Side-chain replacements in a minibinder against phosphopantetheine adenylyltransferase

Target, phosphopantetheine adenylyltransferase from Bacteroidota: MKIAVFPGSFDPITKGHEDIVRRALPLFDKIIVALGTNSTKSYYFSEEERLSFLKASFADDPKVEIDRFPQLTVDYCKEKGADFILRGLRNSNDFNYEVSIAMLNRDLGDGLETIFLLTAPEYSYYSSTVVREILKGNGDGALFVPDNCQQLLRDAQAKR

Starting binder, 64 residues: HKKKVRRALLRAIEPPSLLIIVEVDEKLDPDNEEDREIFRQAGKDMMMKHFGLDVDFEVEGPIN

Predicted starting complex, target first:
Amino acid sequence: MKIAVFPGSFDPITKGHEDIVRRALPLFDKIIVALGTNSTKSYYFSEEERLSFLKASFADDPKVEIDRFPQLTVDYCKEKGADFILRGLRNSNDFNYEVSIAMLNRDLGDGLETIFLLTAPEYSYYSSTVVREILKGNGDGALFVPDNCQQLLRDAQAKR
Amino acid sequence: HKKKVRRALLRAIEPPSLLIIVEVDEKLDPDNEEDREIFRQAGKDMMMKHFGLDVDFEVEGPIN
């Protein structure tokens, strides 16, 4: 069984993330979109809000599982029986950082491989950071997240 | 004494959005045309081993 973990903060998920997951589905039997948790990072949306966005975004994708994990990604992958980490690449800054992490995870995880997918050109500007900056400026950041979670995101933003 | 390796980023011909990292003998140079075929074959072997897919790659670049 070929299981990939797509880890991230997803604060929030974007159409770029959605595209990566959907283009990767033919390679795997299951993709776990996994929300990494830690106590040292401040998030714009709550963990429950971010989980709700993920669940709505992939509600029609039976091969996609949504989860959260507090441990190192390599330890989570071992727990779930996942031999692959899935990552998206948008630009050269993503490349250097992601490749360094992939090499570390290979060394720590013994047989854990990273599969990269380049972000489609139309989504190359879609990052959670950009979405958050638009939201902070009172713009409609929901335009950049998956259609199925746009109203959830607008509702969450209105309650801030 | 642990074996030293050379790492490279490979990009699939189809689909061109797919990239992987391969490790080969440290003596191989990803910028050398003759050596690049060995990197390409390493990528094909990885995809066949894990996915049963015959995927052709080009060397995208060396990894430090």
């Amino acid at each position: 069984m070929k299981i990939a973990v797509f880890p991230g903060s997803f604060d929030p998920i974007t159409k770029g993330h959605e595209d990566i997951v959907r283009r990767a589905l033919p390679l795997f039997d299951k993709i776990i979109v996994a929300l990494g948790t830690n106590s040292t990072k401040s998030y714009y949306f709550s963990e429950e809000e971010r989980l709700s966005f993920l669940k709505a975004s992939f509600a029609d994708d039976p091969k996609v599982e949504i989860d959260r994990f507090p441990q190192l990604t390599v330890d989570y992958c071992k727990e779930k029986g996942a031999d692959f980490i899935l990552r998206g690449l948008r630009n050269s800054n993503d490349f250097n950082y992601e490749v360094s992490i992939a090499m570390l995870n290979r060394d720590l995880g013994d047989g854990l491989e990273t599969i990269f997918l380049l972000t489609a050109p139309e989504y190359s500007y879609y990052s959670s950071t950009v979405v958050r900056e638009i939201l902070k400026g009172n713009g409609d950041g929901a335009l950049f997240v998956p259609d199925n979670c746009q109203q959830l995101l607008r509702d969450a933003q209105a309650k801030r | 004494h642990k074996k030293k390796v050379r790492r490279a980023l490979l990009r699939a011909i189809e689909p061109p959005s797919l990239l992987i990292i391969v490790e080969v003998d440290e003596k191989l140079d990803p910028d050398n045309e003759e050596d690049r075929e060995i990197f390409r074959q390493a990528g094909k072997d990885m995809m066949m081993k894990h996915f049963g897919l015959d995927v052709d790659f080009e060397v995208e670049g060396p990894i430090n």

The site on the target combines strand residues, including F84 and the stretch from E113 to L118, with helical residues, including F95, V99, M103, R106 and D107. The binder's second strand pairs with the target through backbone hydrogen bonds, binder L19 to target F116 and the preceding loop residue S17 to target L118. The binder's first strand faces the target's helical residues, and its helix lies against a patch around target F28, F84 and I115. All structures and binding changes described here are computational predictions, not experimental observations. Each trial makes one replacement in the binder, starting from the running best.

With E23Q, predicted binding stays about level. Binder E23, on the second strand, forms a salt bridge with target R106 and rests against its side chain. Glutamine keeps that packing and substitutes a hydrogen bond, which suggests that the negative charge is dispensable. The starting design remains the running best.

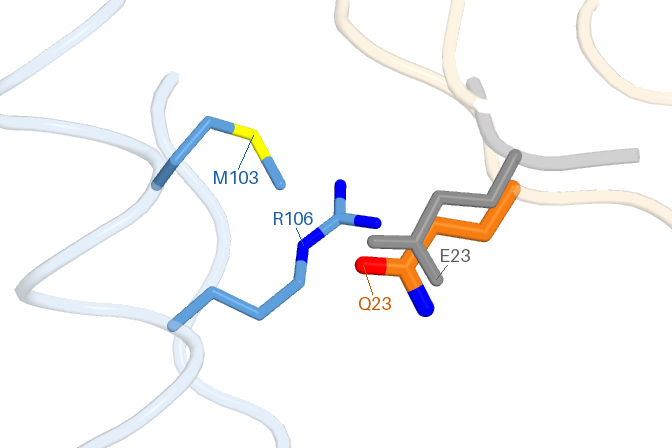
E23Q is shown beside target M103 and R106, with the old side chain in gray, the new one in orange and target residues in blue. Throughout, dashed lines are the polar contacts of just the one model drawn; some don't hold up in repeat predictions, and the text doesn't count them.

For E23R, the expected effect on affinity is negligible. The arginine still lies along target R106, but the salt bridge is gone, as is a hydrogen bond between the backbone of binder I21 and R106. Tolerance of a reversed charge suggests that side-chain packing matters more here than electrostatics. E23 stays.

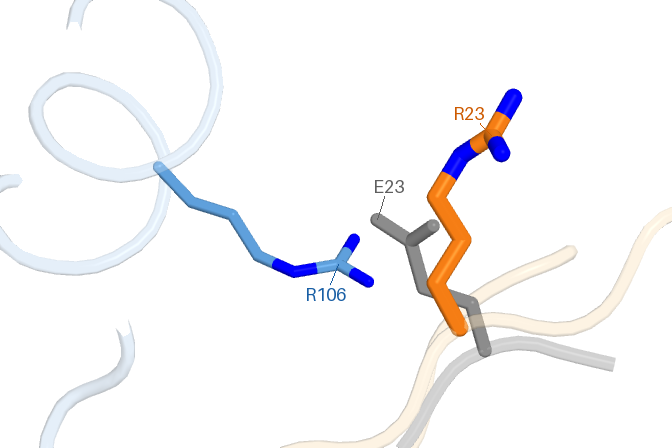
E23R is shown beside target R106.

The I20S variant is predicted to engage the target far less strongly than the running best does. Binder I20, on the second strand, only grazes target I115, yet the serine variant has no reliably placed complex. So small a contact does not explain the loss. Isoleucine favors strand structure and may support the binder's own fold, and it is retained.

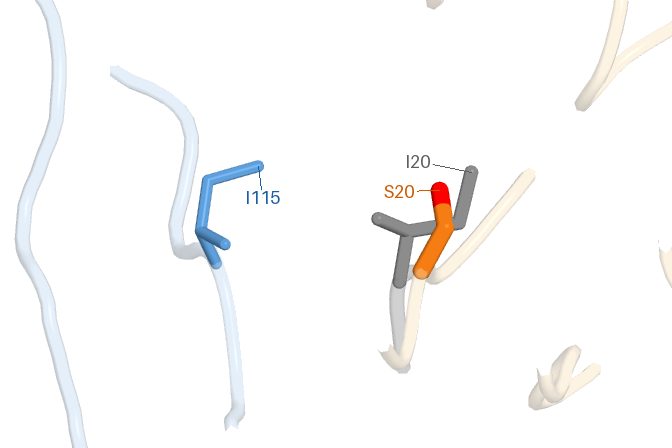
I20S, overlaid on the pose of the running best, is shown near target I115.

Introducing G61M greatly raises the predicted affinity. Glycine at this third-strand position makes no lasting contact, whereas methionine reaches target F95, N96 and V99. Binder L9 also gains contact with target V99 and F116, and binder L19 with target F95. The flexible, nonpolar side chain probably fills a gap and consolidates the hydrophobic cluster around it. This variant becomes the running best.

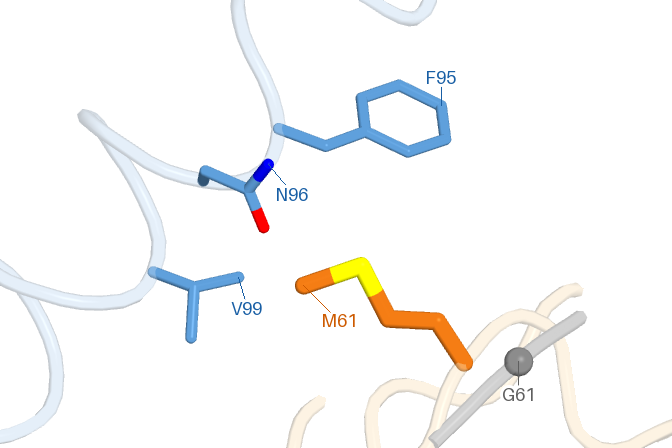
G61M is shown with target F95, N96 and V99.

The modelled outcome of L9I is a large loss of engagement. Binder L9, on the first strand, touches target F95, V99 and F116, and isoleucine no longer reaches F116. Binder M61 also loses target N96, and a new salt bridge from binder K2 to target D107 does not compensate. Branching closer to the backbone appears to suit this hydrophobic surface poorly, so L9 is kept.

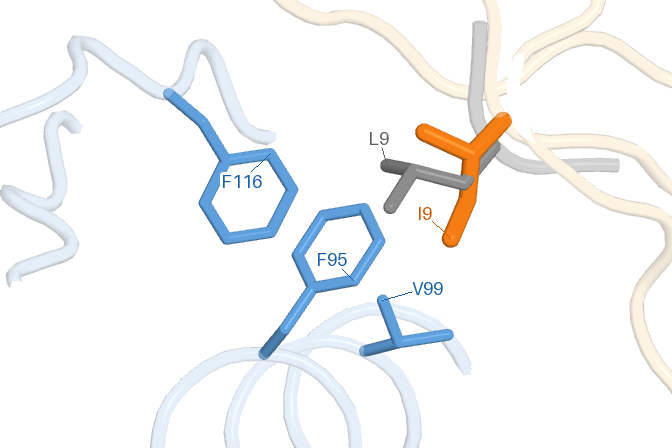
L9I is shown with target F95, V99 and F116.

With L19F, computed binding goes down. Binder L19 lies against target F95, F116 and L118. Phenylalanine preserves the first two contacts and the backbone hydrogen bond to F116, but L118 drops away, as does the contact of binder M61 with target N96. The rigid ring may fit this space less well than leucine, which stays in place.

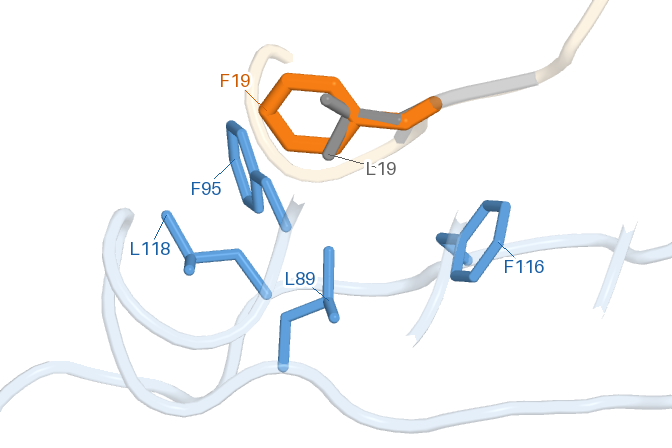
L19F is shown with target L89, F95, F116 and L118.

For R36K, essentially no effect on affinity is expected. Neither arginine nor lysine at this position in the binder's helix makes a persistent target contact, and the charge is conserved. The contact between binder M61 and target N96 lapses here too, so its loss alone seems to cost little. The running best is unchanged.

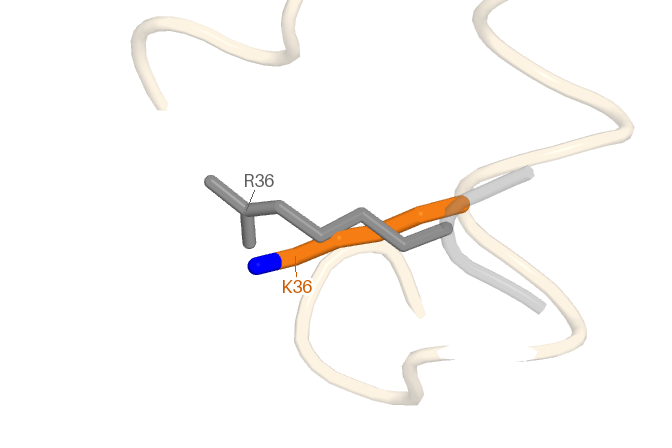
R36K is shown with no target residue close enough to be drawn.

The F51Y variant engages the target much more weakly than the running best in the prediction. F51, on the binder's helix, sits among target K2, L27, F28, F84 and I115. With tyrosine, no dependable binding pose emerges. The added hydroxyl probably lacks room or a hydrogen-bonding partner in this mostly nonpolar pocket. F51 is retained.

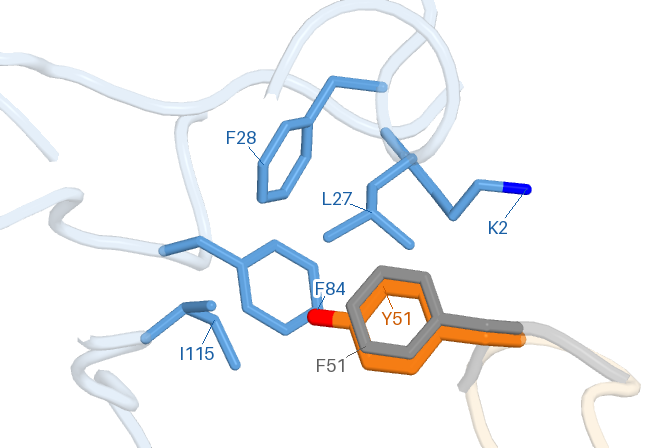
F51Y, overlaid on the pose of the running best, is shown with target K2, L27, F28, F84 and I115.

Introducing L18M lowers the predicted affinity. Binder L18, on the second strand, contacts target L117. Methionine keeps that contact and adds target I115, while binder M61 again loses target N96. These changes do not clearly account for the decline, although leucine's more compact shape may be the better match. The replacement is not carried forward.

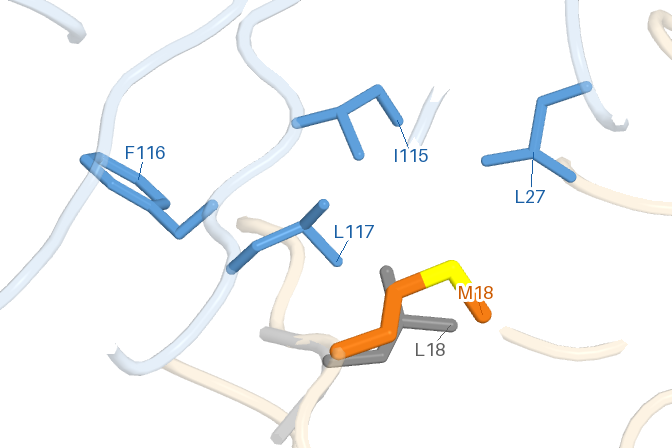
L18M is shown with target L27, I115, F116 and L117.

The computed outcome of R7K is a loss of engagement. Binder R7, on the first strand, leans on target M103 and forms a salt bridge with target D107. Lysine keeps the M103 contact but not the bridge, and binder I21 gains packing against target R106. Arginine's reach and broad guanidinium group are likely to be what secures D107, so R7 stays.

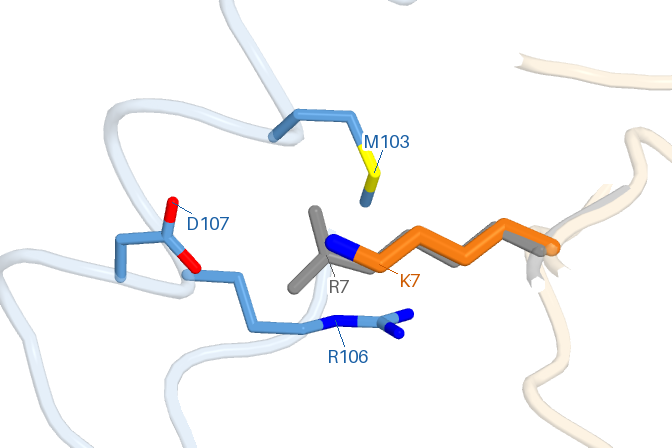
R7K is shown with target M103, R106 and D107.

With L18K, predicted binding drops sharply. Where binder L18 rests against target L117, lysine leaves the binder without a trustworthy placement. A charge is probably costly among these nonpolar target side chains, consistent with the milder penalty for uncharged methionine. L18 is kept.

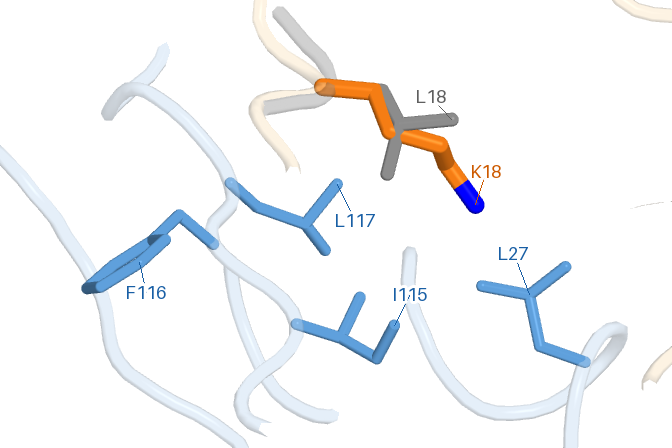
L18K, overlaid on the pose of the running best, is shown with target L27, I115, F116 and L117.

For E23N, the expected effect on affinity is detrimental. Asparagine hydrogen-bonds to target R106 but gives up both the salt bridge and the packing that glutamate provides. Glutamine and arginine each keep that packing at no evident cost, so the shorter side chain is the likely problem. E23 remains.

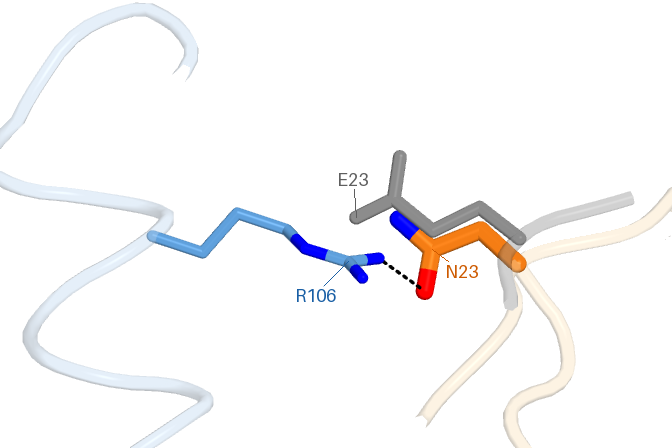
E23N is shown beside target R106.

The I21V variant is modelled as engaging the target less strongly than the running best does. Binder I21, on the second strand, spans target V99 and F116. Valine, one carbon smaller, keeps V99 and the backbone hydrogen bond to target R106 but falls short of F116. The loss plausibly reflects incomplete filling between the target's helix and strand, and I21 is retained.

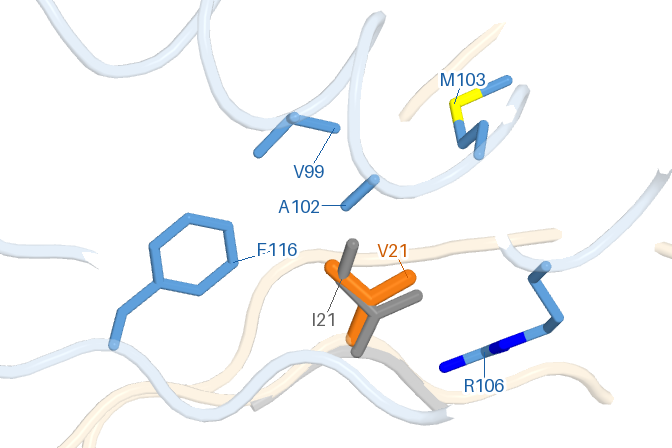
I21V is shown with target V99, A102, M103, R106 and F116.

Introducing L9K severely reduces the predicted affinity. The leucine's contacts with target F95, V99 and F116 give way to a complex whose arrangement is uncertain. Burying a charge in this cluster is presumably unfavorable. Together with L9I, the result suggests that the position needs both nonpolar character and a particular shape. L9 stays.

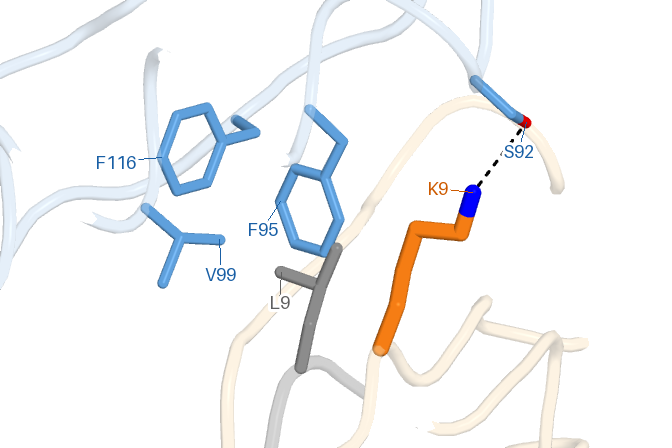
L9K is shown with target S92, F95, V99 and F116.

The predicted outcome of I20Y is a large loss. Binder I20 only brushes target T114 and I115, whereas tyrosine lies against target E113 and hydrogen-bonds to it. Elsewhere, binder R7 loses its salt bridge to target D107, and binder L9 loses target V99 and F116. The bulky ring may shift the binder on the site. Since serine also fares badly, isoleucine appears to help hold the interface in position, and it is kept.

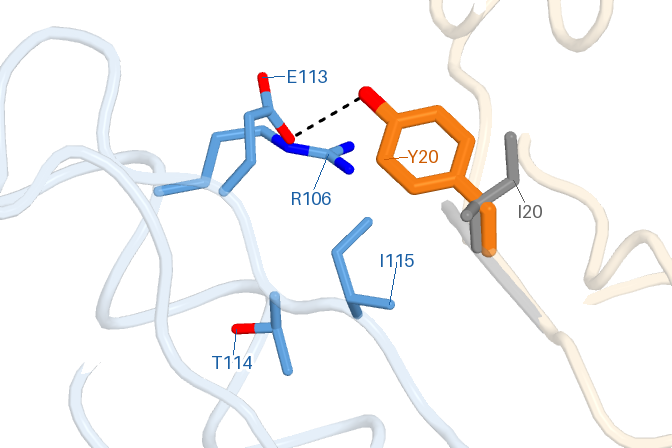
I20Y is shown with target R106, E113, T114 and I115.

With M46F, computed binding goes up. M46, on the binder's helix, contacts target E113, and phenylalanine keeps that contact while extending to target I115. The broad ring probably covers more of the nonpolar surface that binder F51 also uses. This variant becomes the running best, carrying G61M/M46F.

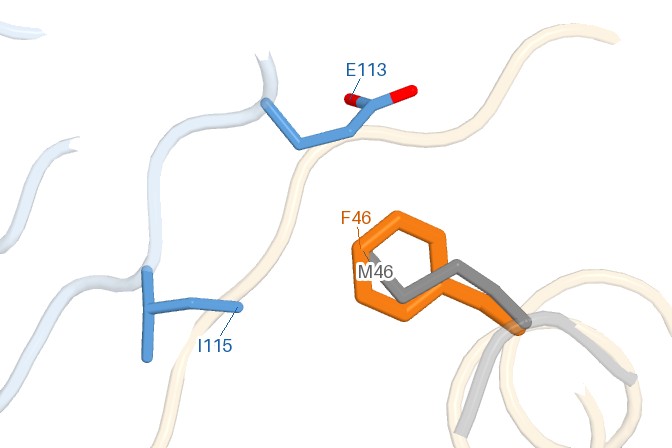
M46F is shown with target E113 and I115.

For L19F, now made alongside F46, the expected effect on affinity is detrimental. This time phenylalanine keeps all of leucine's contacts with target F95, F116 and L118 and adds target L89, while binder M61 loses target N96. The missing L118 contact in the earlier trial therefore cannot explain both results. Poor accommodation of the ring remains plausible, but the contacts do not settle the cause. L19 is retained.

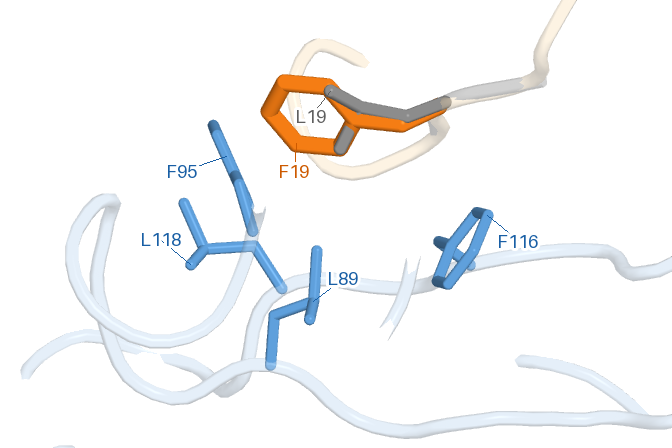
L19F in the F46 background is shown with target L89, F95, F116 and L118.

The best design overall is G61M/M46F, which has a confidently modelled interface and is predicted to bind far better than the starting binder.

Final binder: HKKKVRRALLRAIEPPSLLIIVEVDEKLDPDNEEDREIFRQAGKDFMMKHFGLDVDFEVEMPIN

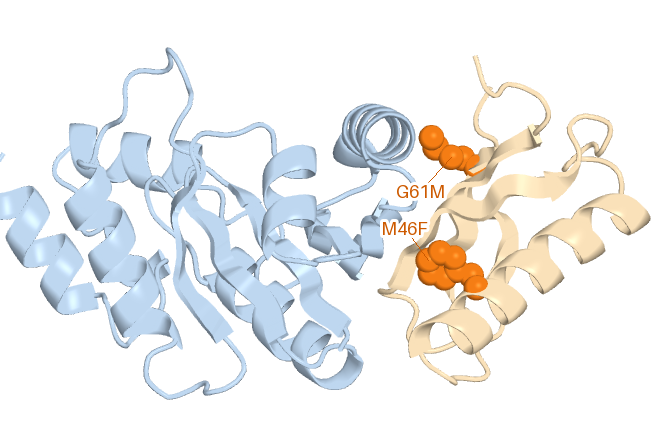
The final complex is shown with the target in pale blue, the binder in pale orange and the side chains that differ from the start as orange spheres.

The predictions favor a binder that pairs with the target's strand at F116 and L118 and surrounds that pairing with closely fitted nonpolar side chains. Against target F95, V99 and F116, they favor leucine at binder positions 9 and 19 and isoleucine at 21, with methionine at 61 adding cover over target F95. Along target I115 and its neighbors, they favor phenylalanine at binder positions 46 and 51, and against target L117, leucine at 18. Binder position 20 prefers isoleucine despite its minimal contact. Among the polar positions, binder 7 favors arginine for the salt bridge to target D107, while binder 23 appears to need a side chain long enough to lie along target R106, whatever its charge.

The predictions disfavor lysine at binder positions 7, 9 and 18, a hydroxyl on the ring at 51, shorter side chains at 21 and 23, and serine or tyrosine at 20. They also penalize seemingly conservative hydrophobic replacements at 9, 18 and 19, even some that add contacts. The computed gains come from placing a larger nonpolar side chain where target surface is still available, while leaving the fitted core intact.